The target is a DUF4262 domain-containing protein from Geoalkalibacter subterraneus.

Target sequence: MDKRQEDFFRQRENKIKKKIVSDIENVGWSVIGVFGDIEKNEPPFSYSVGFSRMGKPEIIVVGLPLEIAQSIINEIGQRFKKTGVFPVAGDIRDDLANLPCTFIALSEQAVKERLRAATALMDPPVEALQLIWPDRQGKFPWDEGFDESMRAAQPLLGTPPLKH

Starting antibody Fv, numbered sequentially along each chain: VH: EVQLQQSGAELVKPGASVKLSCTASGFNITYDIIHWVKQRPEQGLEWIGRIITLLDETKYDPKFQGKATITADTSSNTAYLQLSSLTSEDTAVYYCARIKPKDYWGQGTTLTVSS VL: DIVLTQSQKFMSTSVGDRVSVTCKASQNVDFYLAWYQQKPGQSPKALIYSASNRQSGVPDRFTGSGSGTDFTLTISNVQSEDLAEYFCQQSYGGLVTFGGGTKLEIK

Here is the predicted structure of the unmutated complex.
């Protein structure tokens, strides 16, 4: 990588950081979208940066289109600001989408690997929940009868519930 | 293979309403975004709006507020565009599309509004 | 509203030539810019997504470049089948707009 390429990437990184900081200051959080790579079986994901400063875990959504995931994360944040209600691991929420969603806690390693902007900008430790979206029958990946064609789109970044 | 199959050509009178369909195969519209686009020869492509079925959410370009209604039926994997109070300005080809990150477009439906 | 301007409405070129179609956004759209090809009587076909990534099956002679507000689709070694109209499309922030189009004629 030559010096001009290094300067370009550094400038873009600084622009992204400034936007994240501005969003946190003006709204309370920012949402980061990461494009996937279907050829490498890497689904897209989106995550929050800033819920940590409100005393809450960050939220990551894996496998949904970025616009959809960002809308869900923003709804969680807006509802928290209005009502003080925030998801905890194991919650079932039927008010975020037309299908029920639940949440699992991420390992510390998964947070560091996936939520890199949050790890860089928030005070450690950074905690996170993965929003889990179901198949069309409302089944989660650990449920009996889950649609196996949906499994690769949503790798689990934490320990699923013990019961299957 | 991903495909979007649109309903056939429509000839309708001014003042009427029409409902165009777009059936997806090779992906599930429940977890995706379906867009509708209007094309008149001299107007190019005009984005009408899109539906996110999972969130029960629609967005429209302001020019189409009150004119267009986008719906979906997840059981049939079909999105719909309803156009009301038709005028000659609504004569166009209408496309449905999945735009990001990899685009697929329907074949288009020709709507002719004529007395 | 984000407006996409394609300043050239018509372009004429010859087989084997190199042509560049430009698109200017009224505000920053980062890399959320796509290019579409529409041949007469056909639906639009995506060529480029995220400013510079070719869709599967698109020939290497189609190259996208740019970011922010200034974008270019370059067609090298133009072929007769490249007779089409070319549109840029932005999707920044979840709203979609198209450029006015550039009709490419092959002589």
């Amino acid at each position: 990588m030559d010096k001009r390429q290094e300067d370009f990437f550094r400038q873009r990184e600084n622009k992204i950081k400034k936007k994240i900081v501005s969003d946190i200051e003006n709204v309370g959080w920012s949402v980061i979208g990461v494009f996937g790579d279907i050829e490498k079986n890497e689904p897209p994901f989106s995550y929050s940066v800033g819920f940590s400063r409100m005393g809450k875990p960050e939220i990551i959504v894996v496998g949904l289109p970025l616009e959809i995931a960002q809308s869900i994360i923003n709804e969680i944040g807006q509802r928290f600001k209005k009502t003080g209600v925030f998801p905890v691991a194991g919650d079932i929420r039927d008010d975020l989408a037309n299908l029920p969603c639940t949440f699992i806690a991420l390992s510390e390693q998964a947070v560091k690997e996936r939520l890199r902007a949050a790890t860089a900008l928030m005070d450690p430790p950074v905690e996170a929940l993965q929003l889990i979206w179901p198949d069309r029958q409302g089944k989660f990946p650990w449920d009996e009868g889950f649609d196996e064609s949906m499994r690769a789109a949503q790798p689990l970044l934490g320990t699923p519930p013990l019961k299957h | 293979e991903v495909q979007l199959q649109q309903s056939g050509a429509e000839l309708v009178k001014p003042g009427a309403s029409v409902k165009l369909s777009c059936t997806a195969s090779g992906f599930n519209i429940t977890y995706d975004i379906i867009h509708w686009v209007k094309q008149r020869p001299e107007q190019g492509l005009e984005w009408i709006g899109r539906i996110i079925t999972l969130l029960d959410e629609t967005k429209y370009d302001p020019k189409f507020q009150g004119k267009a209604t986008i719906t979906a039926d997840t059981s049939s994997n079909t999105a719909y565009l309803q156009l009301s109070s038709l005028t000659s300005e609504d004569t166009a080809v209408y496309y449905c599309a999945r735009i990001k990150p990899k685009d697929y477009w329907g074949q288009g439906t020709t709507l002719t509004v004529s007395s | 509203d984000i407006v996409l301007t394609q300043s050239q409405k018509f372009m004429s070129t010859s087989v084997g030539d190199r042509v560049s179609v430009t698109c200017k956004a009224s505000q920053n759209v980062d890399f959320y810019l796509a290019w579409y090809q529409q041949k007469p009587g056909q639906s639009p076909k995506a060529l480029i997504y995220s400013a510079s990534n070719r869709q599967s099956g698109v020939p290497d002679r189609f190259t996208g470049s740019g970011s922010g507000t200034d974008f270019t689709l370059t067609i090298s070694n133009v072929q007769s089948e490249d007779l089409a109209e070319y549109f840029c499309q932005q999707s920044y922030g979840g709203l979609v707009t198209f450029g006015g189009g550039t009709k490419l004629e092959i002589k």

The structures and binding effects described here are a prediction model's plausible guesses, and none has been measured.

The first round makes the swap heavy Y31P in CDR-H1. Heavy Tyr31 packs against the target's Leu64, Leu99, Trp133, Asp135, Arg136 and Met150, and hydrogen-bonds to the backbone of Pro134, Asp135 and Arg136. Of the two, the starting baseline and the Y31P variant, the better predicted binder is the baseline. Proline keeps only the contact with Trp133, and the antibody shifts. Heavy Phe27, Asn28 and Thr30 find new partners, but heavy Ile33 leaves the target's Glu67 and Ile68. Proline's small ring probably cannot fill the space that tyrosine occupies, and it has no polar group to offer.

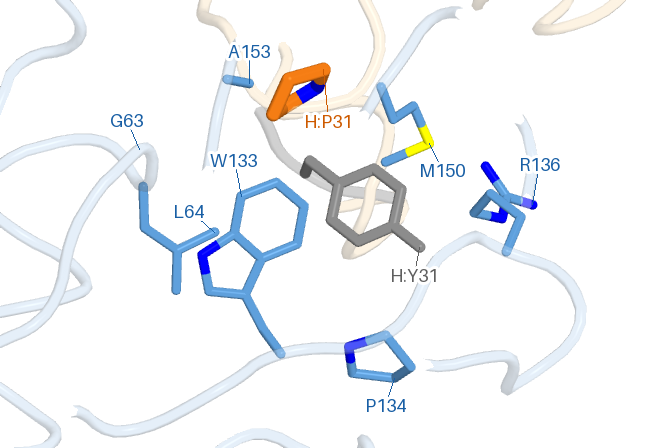
Heavy Y31P near target Leu64, Trp133, Arg136 and Met150, with the old side chain gray, the new one orange and target residues blue. These views use one predicted model apiece and draw its polar contacts as dashes; the text follows the consensus of the predictions, so the two can differ.

The next round pairs heavy Y31F with heavy I52M. Heavy Tyr31 makes the contacts just described, while heavy Ile52, in CDR-H2, rests on the target's Glu67 and Ile68. For this variant, the predicted affinity declines sharply. No reliable bound arrangement emerges. Losing the tyrosine hydroxyl could be responsible, as could trading a branched side chain for a longer, floppier one, and this round cannot separate them.

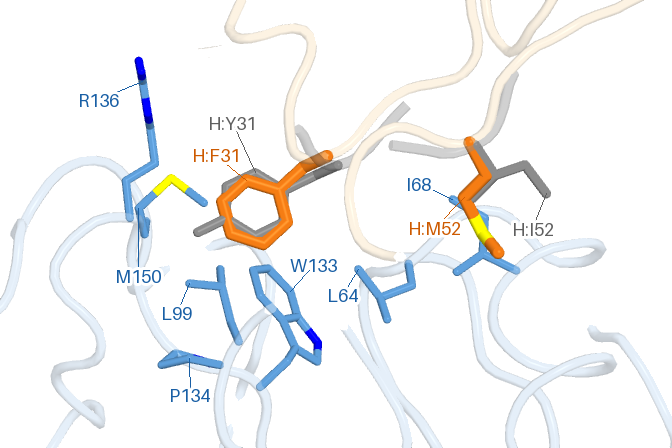
Heavy Y31F and I52M laid onto the baseline pose, near target Leu64, Ile68, Leu99, Trp133 and Arg136.

Heavy E57N and light F31Q come next. Heavy Glu57, in CDR-H2, lies close to the like-charged target Glu67, and light Phe31, in CDR-L1, packs on target Arg12. So here's the deal with this variant: it is predicted to bind much worse. Its position on the target becomes uncertain. Removing a repulsion sounds helpful, but any such benefit is invisible here, and the contacts do not reveal which swap does the harm.

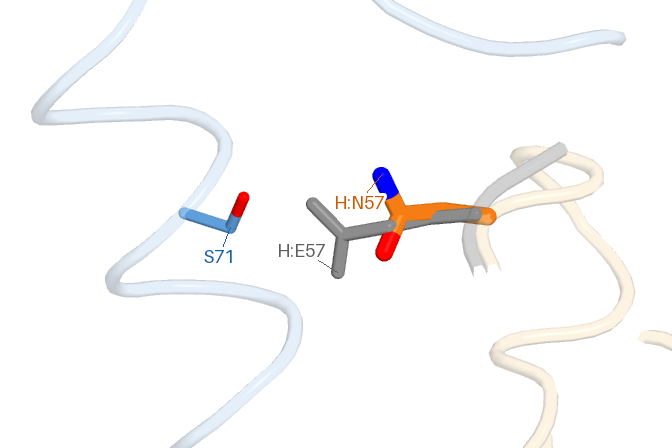
Heavy E57N laid onto the baseline pose, beside target Ser71.

Heavy Y31F is now tried alone, at the tyrosine that lies among the target's Leu64, Leu99, Trp133 and Met150 and bonds to the backbone from Pro134 to Arg136. The Y31F variant should, by prediction, bind far less tightly than the baseline. It has no dependable pose. Phenylalanine differs only in lacking the hydroxyl, so that group's hydrogen bonds probably help seat the ring. This swap alone could also account for the result of its pairing with I52M.

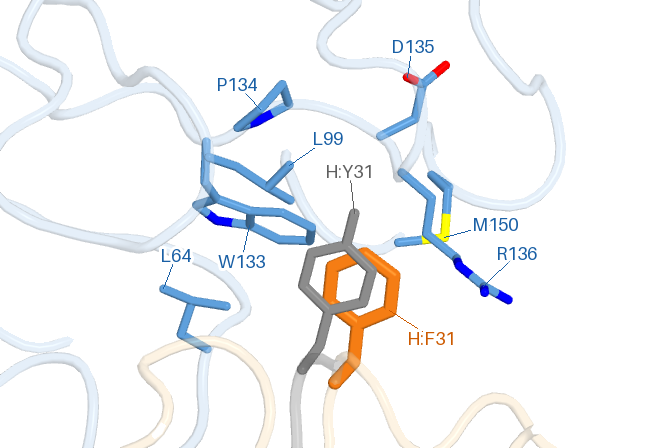
Heavy Y31F laid onto the baseline pose, among target Leu64, Leu99, Trp133, Pro134, Asp135, Arg136 and Met150.

Another round combines heavy Y31N and heavy I33V, both in CDR-H1. The tyrosine lies against target Trp133 and its neighbors, and the isoleucine packs on target Glu67 and Ile68. The modelled grip of this variant loosens greatly, and its placement is unclear. Asparagine can form hydrogen bonds but presumably lacks the reach and bulk of tyrosine. Valine also trims a packing side chain, so the cost cannot be assigned to either swap.

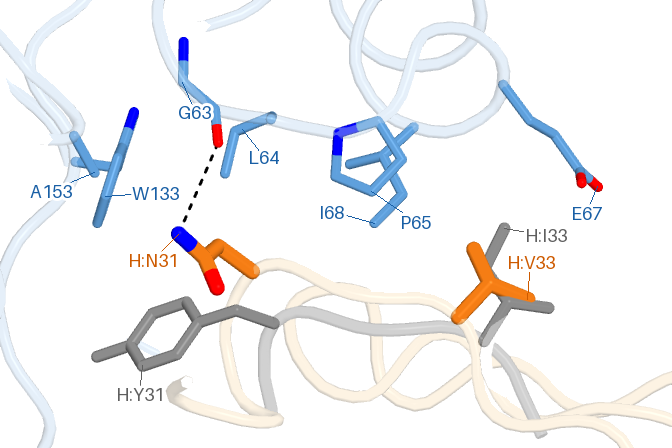
Heavy Y31N and I33V near target Leu64, Pro65, Glu67, Ile68 and Trp133.

Heavy N28K and heavy L54Q follow. Heavy Asn28, in CDR-H1, touches target Arg136. Heavy Leu54, in CDR-H2, packs on target Leu64, Ala97 and Leu99, and its backbone hydrogen-bonds to that of target Asn98. With these swaps in place, predicted binding falls steeply, leaving no trustworthy pose. Each has a plausible drawback: lysine brings a positive charge toward an arginine, and glutamine puts a polar amide on a greasy patch.

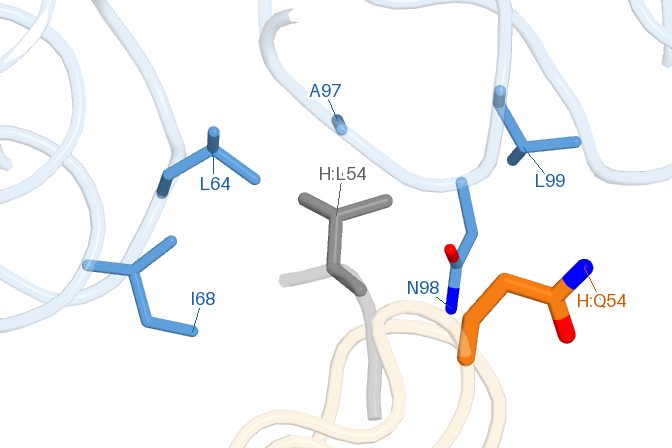
Heavy L54Q laid onto the baseline pose, near target Leu64, Ala97, Asn98 and Leu99.

The next swap is heavy L55H, at a CDR-H2 leucine nestled against the target's Ile68, Ile72 and Ala97. Of the two, the baseline and the L55H variant, the better predicted binder is the baseline, by a wide margin. The variant cannot be placed with confidence. These target side chains are all nonpolar, so they likely suit leucine better than a flat ring whose nitrogens need hydrogen-bond partners.

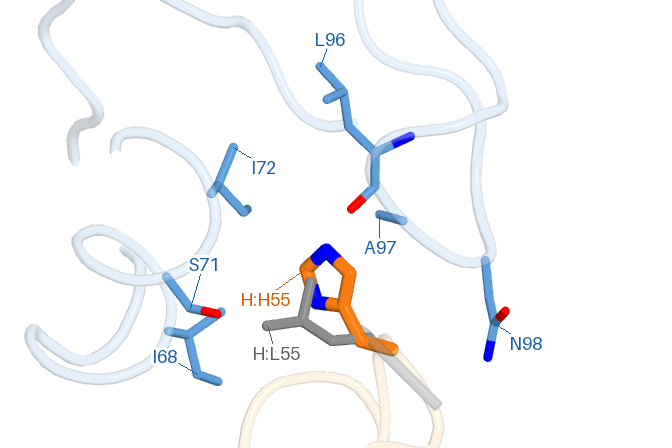
Heavy L55H laid onto the baseline pose, near target Ile68, Ile72 and Ala97.

Light F31H then replaces the phenylalanine that leans on target Arg12. For the F31H variant, the predicted affinity holds about steady, and the baseline is kept. Histidine makes no lasting contact with the target, which suggests that the original packing contributes little. That casts some suspicion on heavy E57N in the earlier pair, although glutamine at light position 31 need not behave like histidine.

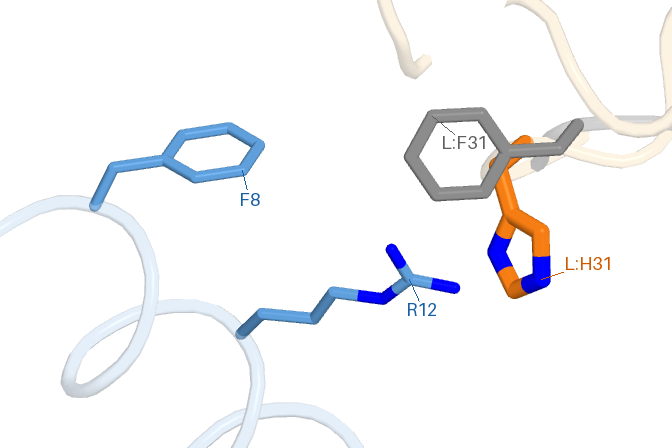
Light F31H beside target Phe8 and Arg12.

Heavy N28D returns to the asparagine that touches target Arg136. So here's the deal with the N28D variant: it is predicted to bind better, and it becomes the baseline. Aspartate keeps the packing and adds a salt bridge to Arg136. It is nearly the same shape as asparagine, so the negative charge is the likely source of the gain, which also fits the poor showing of the pair containing N28K. Elsewhere, light Tyr49 meets target Phe35, and light Ser52 and Ser67 hydrogen-bond to target Arg12 and Lys15, respectively.

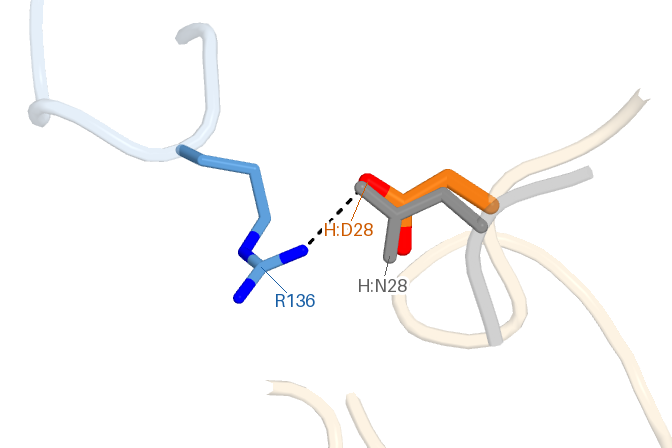
Heavy N28D beside target Arg136.

On this baseline, heavy T30I is combined with heavy K100M. Heavy Thr30, in CDR-H1, packs on target Arg136, while heavy Lys100, in CDR-H3, only grazes target Phe35. The variant should bind more tightly than the baseline in the model, so both swaps are carried forward. Heavy Ile30 now packs on target Leu99, and heavy Met100 settles against Phe35. Each gives a hydrophobic target residue a nonpolar partner, a plausible benefit, though neither is tested alone. The recent hydrogen bonds from light Ser52 and Ser67 disappear, so they seem dispensable.

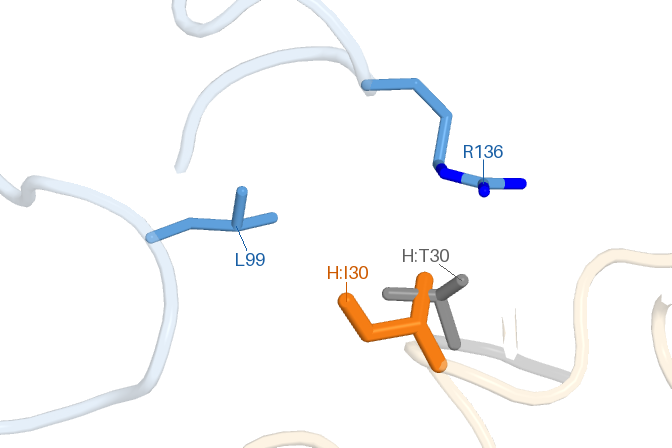
Heavy T30I near target Leu99 and Arg136.

The following round tries heavy Y31L. In the present baseline, the tyrosine retains all its packing partners and bonds to the backbone of target Pro134 and Arg136. The computed grip of the Y31L variant loosens. Leucine reaches only target Leu64 and Trp133 and loses the hydrogen bonds. Heavy Leu54 also slips off target Leu64, while light Phe31 and Tyr32 gain contact with target Phe35. Hydrophobicity alone appears insufficient at heavy position 31.

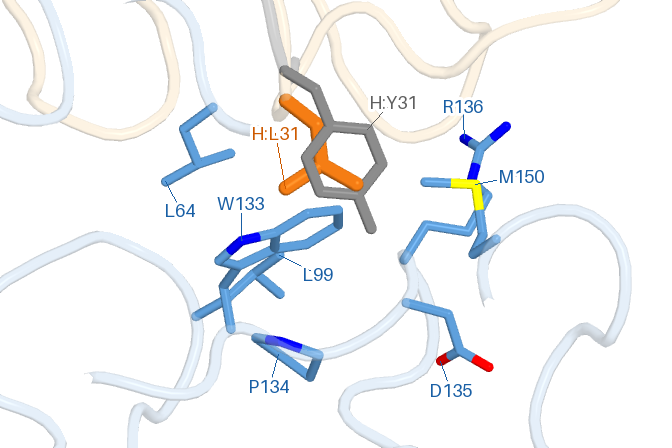
Heavy Y31L among target Leu64, Leu99, Trp133, Pro134, Arg136 and Met150.

Heavy Y31D replaces the same tyrosine, whose neighbors include target Trp133, Asp135 and Arg136. With Y31D in place, predicted binding falls a long way, and no convincing pose remains. Despite the nearby arginine, a short, charged side chain is probably ill suited to these largely nonpolar surroundings. Taken together, the swaps here suggest a need for both the ring and its hydroxyl. The contacts do not explain why proline and leucine cost less than phenylalanine.

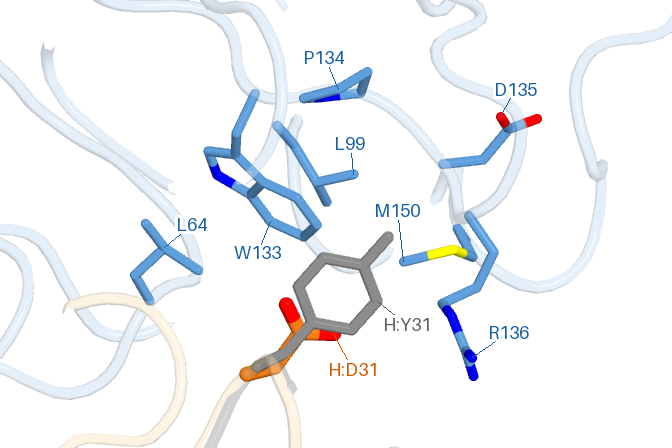
Heavy Y31D laid onto the baseline pose, among target Leu64, Leu99, Trp133, Asp135 and Arg136.

Next is heavy P101Y, at a CDR-H3 proline that has no consistent contact with the target. Of the two, the baseline and the P101Y variant, the better predicted binder is the variant, which takes over as the baseline. The tyrosine packs on target Gly36, Ile38 and Pro44 and hydrogen-bonds to the backbone of target Glu42. Around it, heavy Lys102 meets target Ile38, light Tyr32 meets target Phe35, and light Tyr49 bonds to the backbone of target Gly36, although heavy Leu54 loses target Leu64. The larger side chain probably helps by reaching surface that proline leaves unused.

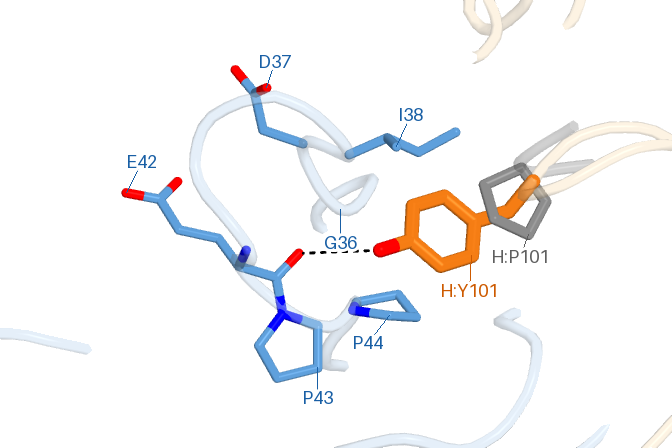
Heavy P101Y near target Gly36, Ile38, Glu42 and Pro44.

Heavy Y101F then alters that new tyrosine, which packs on target Gly36, Ile38 and Pro44 and bonds to the backbone of target Glu42. For the Y101F variant, the predicted affinity declines, so tyrosine stays. Phenylalanine keeps the same packing partners but loses the hydrogen bond, pointing to the hydroxyl as a useful part of the side chain. Heavy Glu57, light Tyr32 and light Tyr49 also lose contacts, and fresh bonds from light-chain serines to target Arg12 and Lys15 apparently do not compensate.

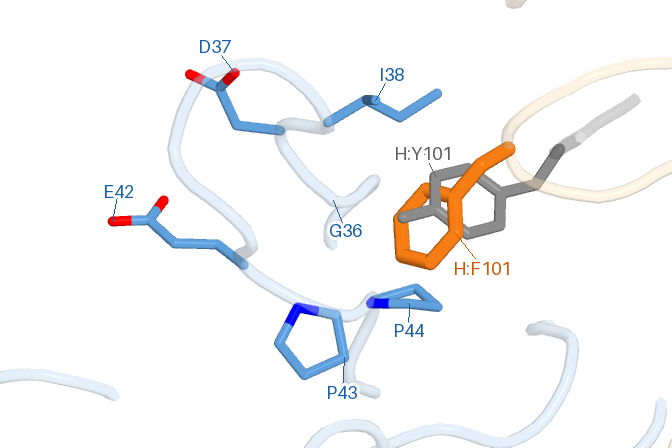
Heavy Y101F near target Gly36, Ile38, Glu42 and Pro44.

The best design overall carries heavy N28D, T30I, K100M and P101Y, with the light chain unchanged. Its interface is modelled confidently, and it is predicted to bind far better than the starting antibody.

Final sequence: VH: EVQLQQSGAELVKPGASVKLSCTASGFDIIYDIIHWVKQRPEQGLEWIGRIITLLDETKYDPKFQGKATITADTSSNTAYLQLSSLTSEDTAVYYCARIMYKDYWGQGTTLTVSS VL: DIVLTQSQKFMSTSVGDRVSVTCKASQNVDFYLAWYQQKPGQSPKALIYSASNRQSGVPDRFTGSGSGTDFTLTISNVQSEDLAEYFCQQSYGGLVTFGGGTKLEIK

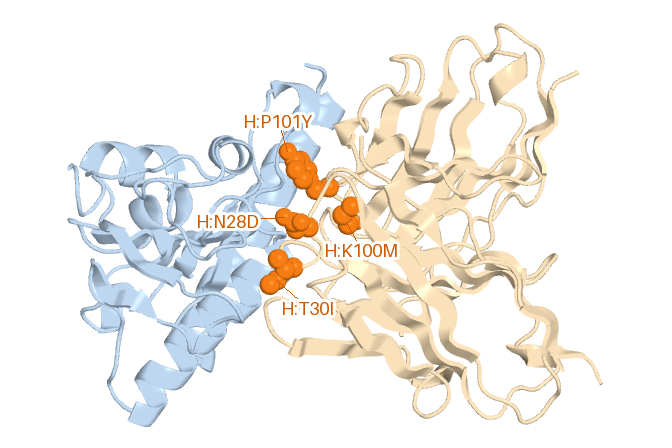
The whole final complex, with the target pale blue, the antibody pale orange and the side chains that differ from the start as orange spheres.

Against this target, the predictions favor an interface carried mainly by the heavy chain. They favor tyrosine at heavy 31, packing near target Trp133 and bonding to the backbone just beyond it, and tyrosine at heavy 101, packing on target Ile38 and Pro44 and bonding to the backbone of Glu42. Heavy 28 does best with a negative charge facing target Arg136, and heavy 55 with leucine against target Ile68, Ile72 and Ala97.

With less certainty, because the swaps come in pairs, the predictions favor nonpolar side chains at heavy 30 and 54 against target Leu99, at heavy 33 and 52 against target Ile68, and at heavy 100 against target Phe35. Heavy Arg50 and Lys59 form salt bridges with target Glu67 in the final model, though neither is tested, and light 31 tolerates histidine. The predictions argue against removing either key tyrosine hydroxyl, shrinking heavy Tyr31 or putting polar groups on the hydrophobic patch beneath CDR-H2. They also give reason for caution about placing a positive charge beside target Arg136, or replacing heavy Glu57, which ends up bonded to target Ser71, merely because a like charge lies nearby.